# Mutating a minibinder against Eggerthella formyltetrahydrofolate synthetase

Target sequence, possibly a single domain of the enzyme: MEAKDAKLVLTAALRKMNANTGRKTTLDKAIDSLSSYPAREAIARRDPSAKYSEGLAVAIEMAYNGEAKNKTFARYILDELKGRLSE

Starting binder, 69 residues: PSYDEILAGMSPKEEFQFDKNAMKQFLKEIYALKGKSDDEKIDEEADEIGSPPSAADRFKILMEIVKNI

Predicted structure:
């Protein structure tokens, strides 16, 4: 999964979430709400695009984790990815 | 602020822990979308996916596995 493809999935999920909830959160803020890990990896690797690939990966794992808070964005991401994988 | 200053402010407790059962549930859903079921193979694939320490590396393995279901 390339960072460009991850950003496309995350952006599509975000647009649907914002439309359904009436919120106008940004992609960076939405990823941060999942976990601080994607931002940490982007900084550690000195690669800002790593935030998107790590964000997508974390979202899948969080969507099924009973301890995760703020699963709303993770569920939109999971649904977007499942739709793309079933095509 | 520098990248080093940002990293110093982050808590290690915020690192995400791999959850094999969550991954198995995701794989079961993908298998079902493709009209398949194989709980023994799903268990083996979830172990393989969980072997790297990085979430992005785990996701890369997941995507390769899904391509072959």

The site is mostly helical, with a hydrophobic patch (target L56, A57, I60, Y64, L78, L85) alongside charged R40, E54, E61 and K82. The binder meets it mainly with helices 2 and 4. Every structure here, and every gain or loss, is a computational estimate rather than a measurement.

## Candidate 1: F16K/A22W

In binder helix 2, F16 rests against target E61 and A22 against target Y64. The predicted effect on target engagement is a large improvement over the start, making this the running best.

K16 has no stable contact, while W22 spans target I60, E61 and Y64. The binder shifts, bringing its Y3 onto target V58 and E61. The indole plausibly covers surface that alanine cannot reach, though neither mutation is tested alone.

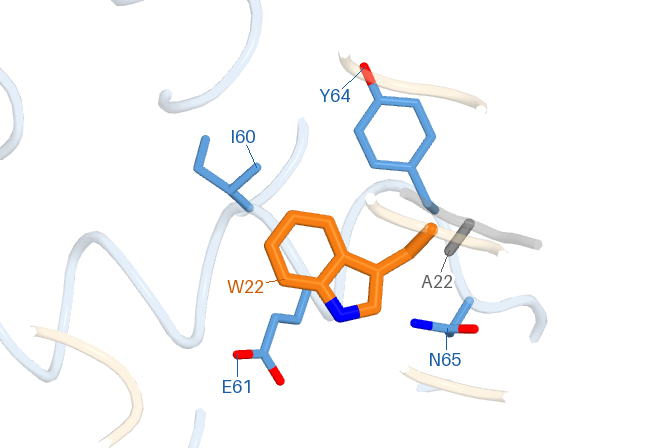
A22W beside target I60, E61, Y64 and N65, with the old side chain gray, the new one orange and the target blue. Only one of the repeated predictions is pictured each time, with dashes for its possible hydrogen bonds; the description keeps to bonds found in a majority of the models.

## Candidate 2: A56G/D57Y/F59D

In binder helix 4, A56 touches target S53 and E54, D57 pairs with target R45, and F59 covers target L56, A57, I60 and L81. If these mutations were made, binding would probably be severely compromised.

No reliable binding mode emerges. A carboxylate in the hydrophobic patch is the obvious suspect, but glycine may also loosen the helix.

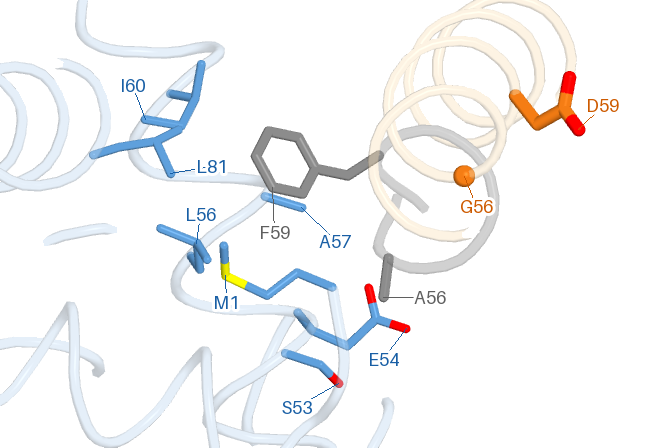
F59D and A56G overlaid on the earlier pose, near target E54, L56, I60 and L81.

## Candidate 3: D4S/K34R/A55V

Binder D4 (helix 1) hydrogen-bonds to target S35 and S36, K34 (helix 2) grazes target L85, and A55 (helix 4) contacts target Y37 and E54. The variant is predicted to lose much of its affinity.

R34 bonds to the backbone of target L85 and V55 adds target A57 and V58, but S4 disengages. Losing the grip of helix 1 may outweigh those additions.

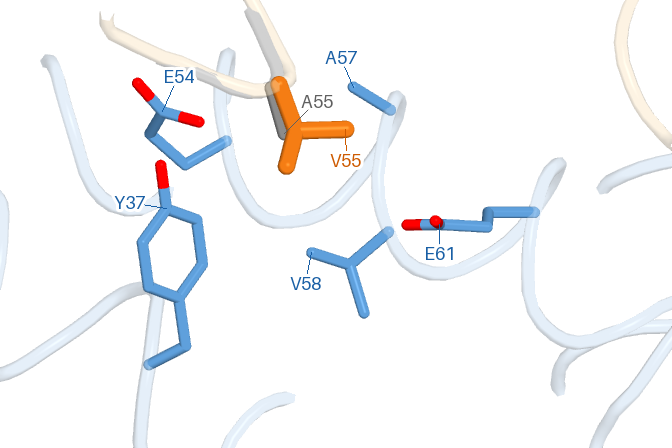
A55V with target Y37, E54, A57 and V58.

## Candidate 4: F26V/L33D

Along binder helix 2, F26 sits against target I60, Y64, L78 and L81, and L33 against target K82. Predicted binding worsens sharply.

The binder cannot be placed with confidence. Valine probably underfills the ring's space, and aspartate gives up leucine's nonpolar surface.

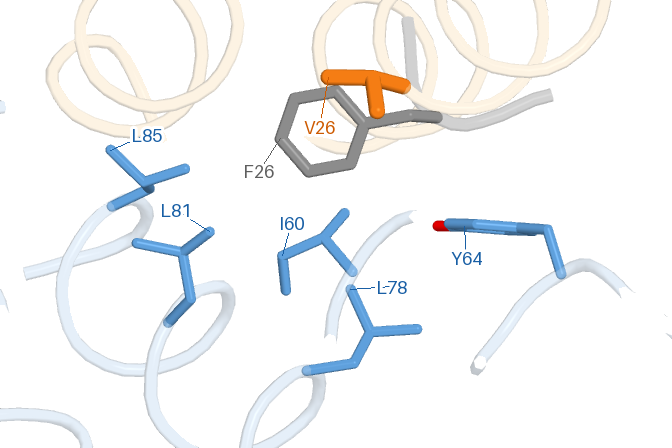
F26V overlaid on the earlier pose, facing target I60, Y64, L78 and L81.

## Candidate 5: P1V/A55L

The binder's N-terminal P1 shares a backbone hydrogen bond with target K69, while A55 lies against target Y37. Modelled engagement is greatly reduced relative to the running best.

The docking becomes uncertain. Leucine may crowd a spot where the binder backbone bonds to target Y37 and E54, though P1V could contribute.

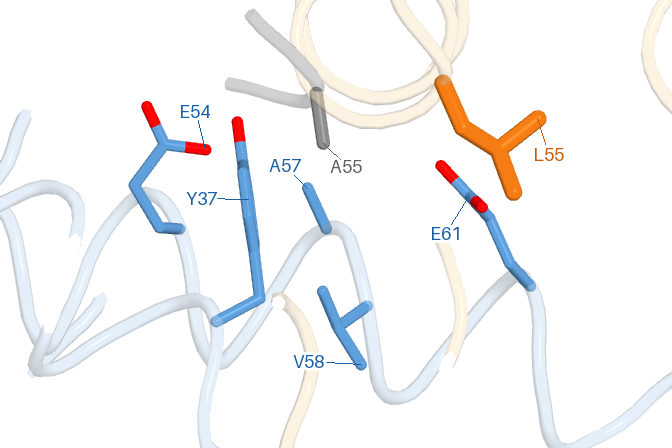
A55L overlaid on the earlier pose, near target Y37, E54 and V58.

## Candidate 6: P1N/F26W

Binder P1 contacts target K69, and F26 occupies the patch around target I60 and L78. With these mutations, binding would probably suffer badly.

There is no trustworthy complex to inspect. Tryptophan might be too bulky here, but its effect cannot be separated from that of P1N.

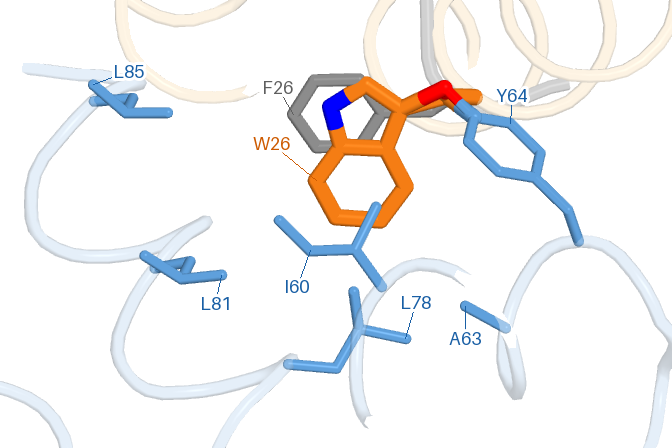
F26W among target I60, Y64, L78 and L81.

## Candidate 7: Q25F/F26L/E29V

All three binder residues line helix 2 and touch target Y64. E29 also hydrogen-bonds to it and forms a salt bridge with target K82. The variant is expected to lose a great deal of affinity.

Its placement is unresolved. Valine cannot supply the glutamate's polar bonds, and leucine may fit less well than the flat ring.

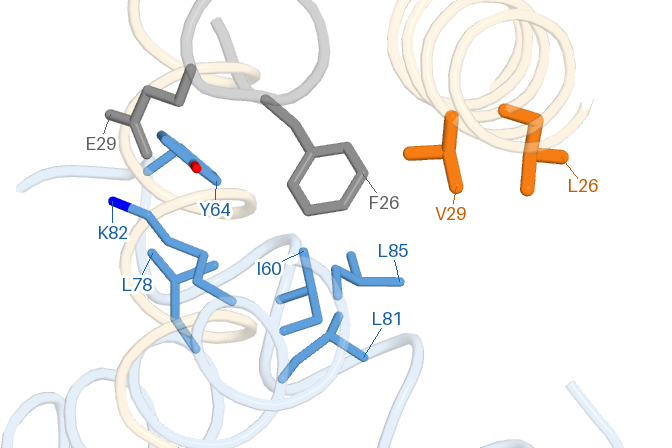
F26L and E29V overlaid on the earlier pose, by target I60, Y64 and K82.

## Candidate 8: W22M/P53Y/R58Y

Binder W22 covers target I60, E61 and Y64, loop residue P53 has no lasting contact, and R58 (helix 4) pairs with target E61. Computed binding deteriorates markedly.

M22 trades target I60 for N65, Y53 stays unengaged, and Y58 touches target A57 without the salt bridge. Binder S54 and A55 also lose hydrogen bonds, perhaps because the proline shaped that loop.

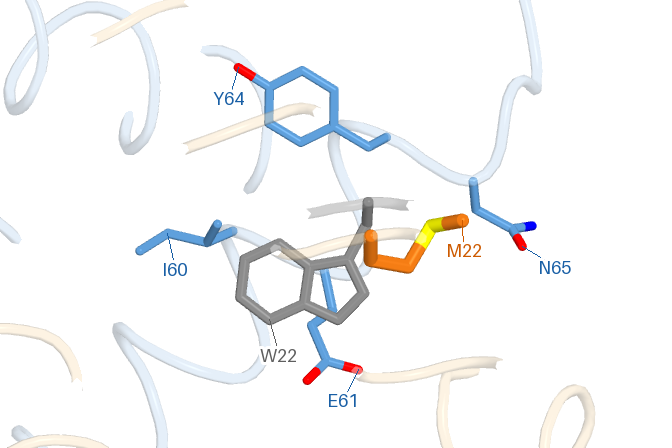
W22M with target I60, E61, Y64 and N65.

## Candidate 9: W22N/Q25W/E29R

Binder W22, Q25 and E29 all contact target Y64, and E29 also pairs with target K82. Predicted engagement falls far below the running best.

No convincing arrangement appears. Arginine likely repels target K82, while asparagine offers little of the indole's surface.

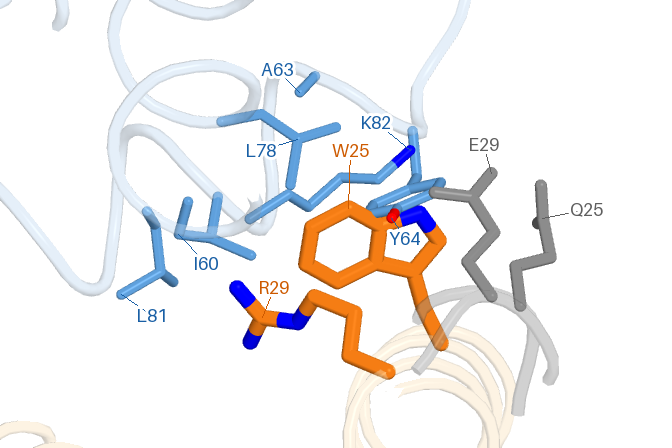
E29R and Q25W overlaid on the earlier pose, near target Y64, L78 and K82.

## Candidate 10: S54K/A56N

Binder S54, in the loop before helix 4, hydrogen-bonds to target R45 and E54, and A56 nestles against target S53 and E54. If both were mutated, binding would probably be much weaker.

The model finds no dependable fit. Lysine would put positive charge near target R45, and asparagine may crowd the start of the helix.

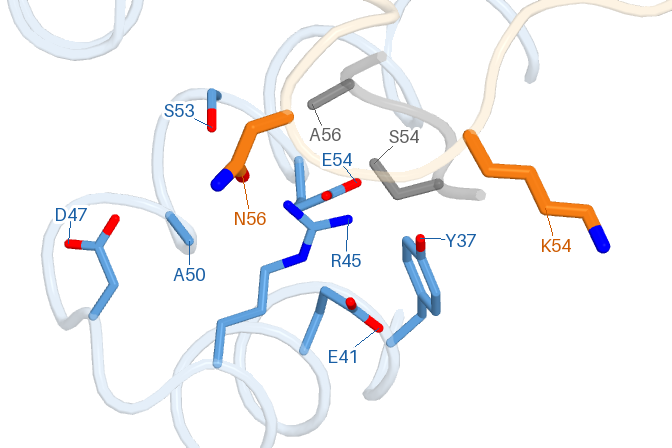
A56N and S54K overlaid on the earlier pose, beside target R45, S53 and E54.

## Candidate 11: D4E/W22A/A55E

Binder D4 bonds to target S35 and S36, W22 lies across target I60, E61 and Y64, and A55 meets target Y37 and E54. This variant is predicted to lose affinity heavily.

Its position is uncertain. Likely costs include removing the indole and placing an acid beside target E54.

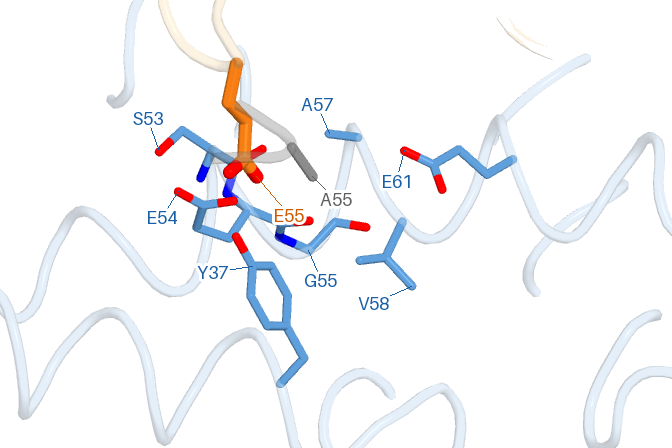
A55E overlaid on the earlier pose, near target Y37, E54 and E61.

## Candidate 12: P1I/K34R

Binder P1 bonds to the backbone of target K69, and K34 just brushes target L85. Modelled binding worsens greatly.

No credible complex results, which such sparse contacts do not explain.

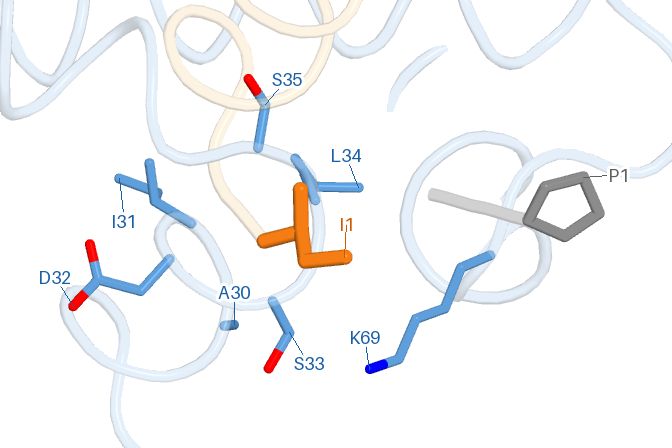
P1I overlaid on the earlier pose, by target S33, L34 and K69.

## Candidate 13: E29D/L33Y/R58Q

Binder E29 engages target Y64 and K82, L33 leans on that same lysine, and R58 pairs with target E61. The computed effect on engagement is a steep reduction.

The binding mode is unclear. Glutamine cannot keep the salt bridge to target E61, and tyrosine may be awkward at binder position 33.

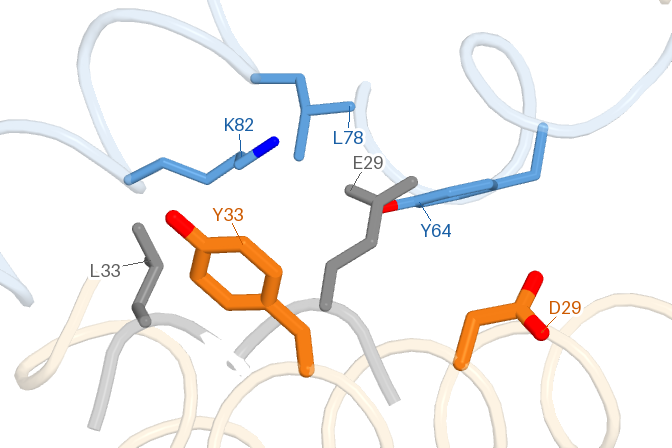
E29D and L33Y overlaid on the earlier pose, with target Y64, L78 and K82.

## Candidate 14: F18W/E29D/E48D

Binder F18 (helix 2) touches target N65, E29 engages target Y64 and K82, and E48 (helix 3) has no regular partner. With these mutations, binding would probably improve, so all three carry forward.

W18 retains target N65, D29 keeps its hydrogen bond to target Y64 but lacks the salt bridge here, and D48 remains unengaged. These contacts do not explain the gain, but E29D now looks less likely to be the culprit in candidate 13.

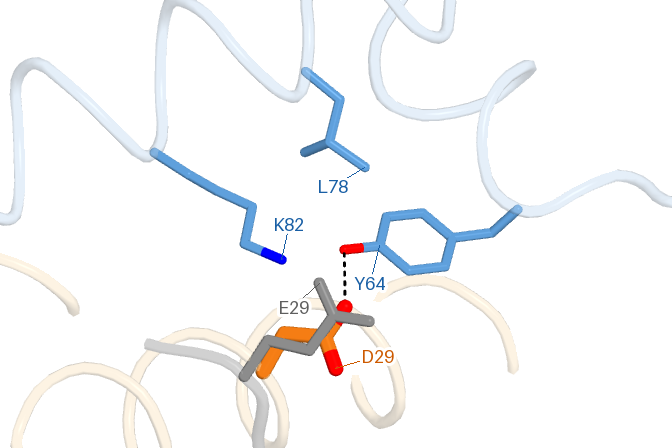
E29D with target Y64, L78 and K82.

## Candidate 15: S2T/Q25N/S54T

Near the binder's N-terminus, S2 skims target K69, while Q25 touches target Y64 and S54 bonds to target E54. The variant is predicted to gain affinity and becomes the running best.

N25 and T54 preserve those contacts, and T2 lightly meets target S33, L34 and M62. Binder P1 moves from target K69 to E67, and Y3 gains a backbone hydrogen bond with target L34. A better-seated N-terminus may be the reason.

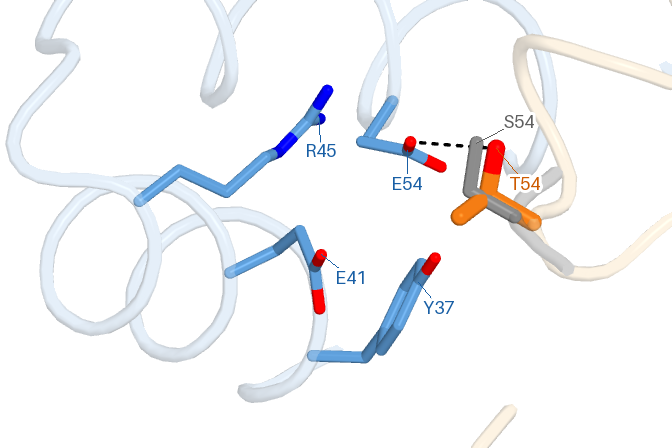
S54T near target Y37, E41, R45 and E54.

## Candidate 16: M23L/I61V/I69L

Binder M23 (helix 2), I61 (helix 4) and the terminal I69 make no persistent target contact. Predicted engagement is far lower than for the running best.

Their replacements make none either, so contacts offer no explanation. The binder's internal packing may be disturbed.

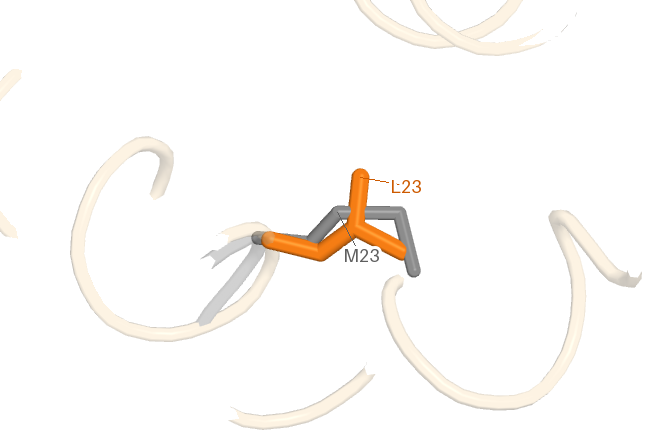
M23L, with no target residue near enough to draw.

## Candidate 17: W22G/M23L/F59L

Binder W22 spans target I60, E61 and Y64, M23 lacks a regular partner, and F59 covers target L56, A57, I60 and L81. If these mutations were made, binding would probably be greatly impaired.

G22 offers only a backbone bond to target N65, and L59 no longer reaches target I60 or L81. Removing both rings likely uncovers hydrophobic surface.

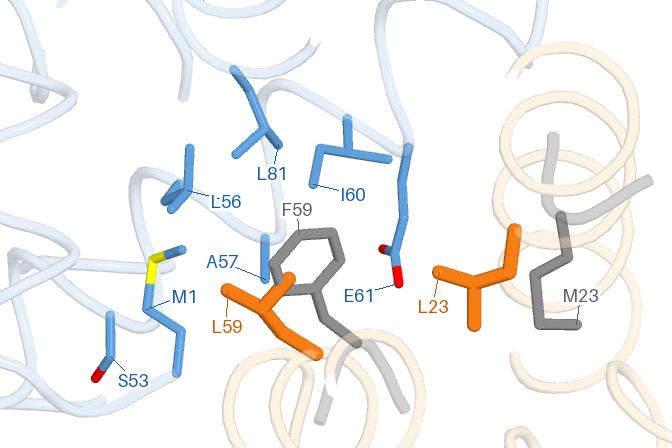
F59L and M23L, with target L56, A57, I60 and L81.

## Candidate 18: D19H/W22G/F59L

Binder D19 (helix 2) sits near the like-charged target E61, while W22 and F59 both reach target I60. The variant is expected to lose affinity.

H19 hydrogen-bonds to target E61, but G22 scarcely meets the surface and L59 again misses target I60 and L81. The loss is milder than in candidate 17, which could reflect relieved repulsion, the retained M23, or both.

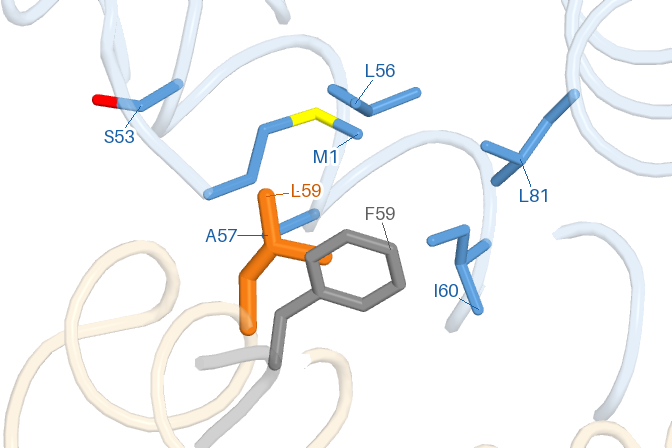
F59L beside target M1, L56, A57, I60 and L81.

## The final design and what the target wants

The best design overall is candidate 15, which carries F16K/A22W, F18W/E29D/E48D and S2T/Q25N/S54T. It is predicted to bind far better than the start, with a confidently modelled interface.

Final sequence: PTYDEILAGMSPKEEKQWDKNWMKNFLKDIYALKGKSDDEKIDEEADDIGSPPTAADRFKILMEIVKNI

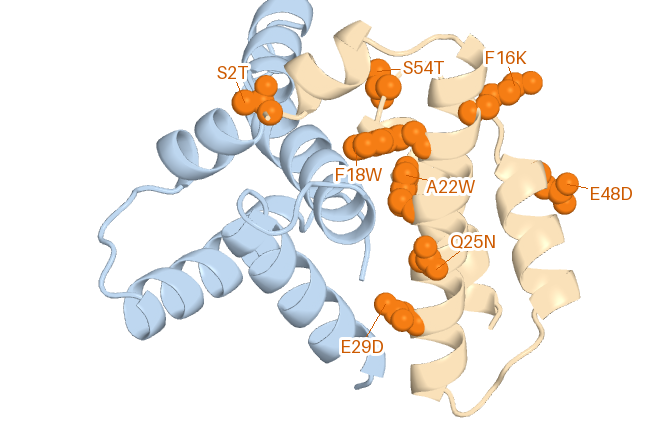
The final complex, with the target pale blue, the binder pale orange and the mutated side chains as orange spheres.

Every candidate combines mutations, so preferences at single positions are inferences. The predictions favor an aromatic core of binder W22, F26 and F59 over target L56, I60, Y64, L78 and L81, with binder W18 reaching target E61, M62 and N65.

Around that core they favor matched polar groups: binder R58 against target E61, D4 against target S35, S36 and R40, and an acid at position 29 for target Y64 and K82 (D29 does form the salt bridge in the final model). Binder Y3 helps seat helix 1, while a small hydroxyl at position 54 and alanines at 55 and 56 suit the close approach to target E54.

The predictions argue against shrinking the core rings, enlarging binder F26, putting charge into the hydrophobic patch, adding large side chains at binder positions 54 to 56, or removing the charge partners of target E61 and K82. They also favor keeping binder P1 and M23, since every candidate that replaces either fares much worse despite their limited contact with the target.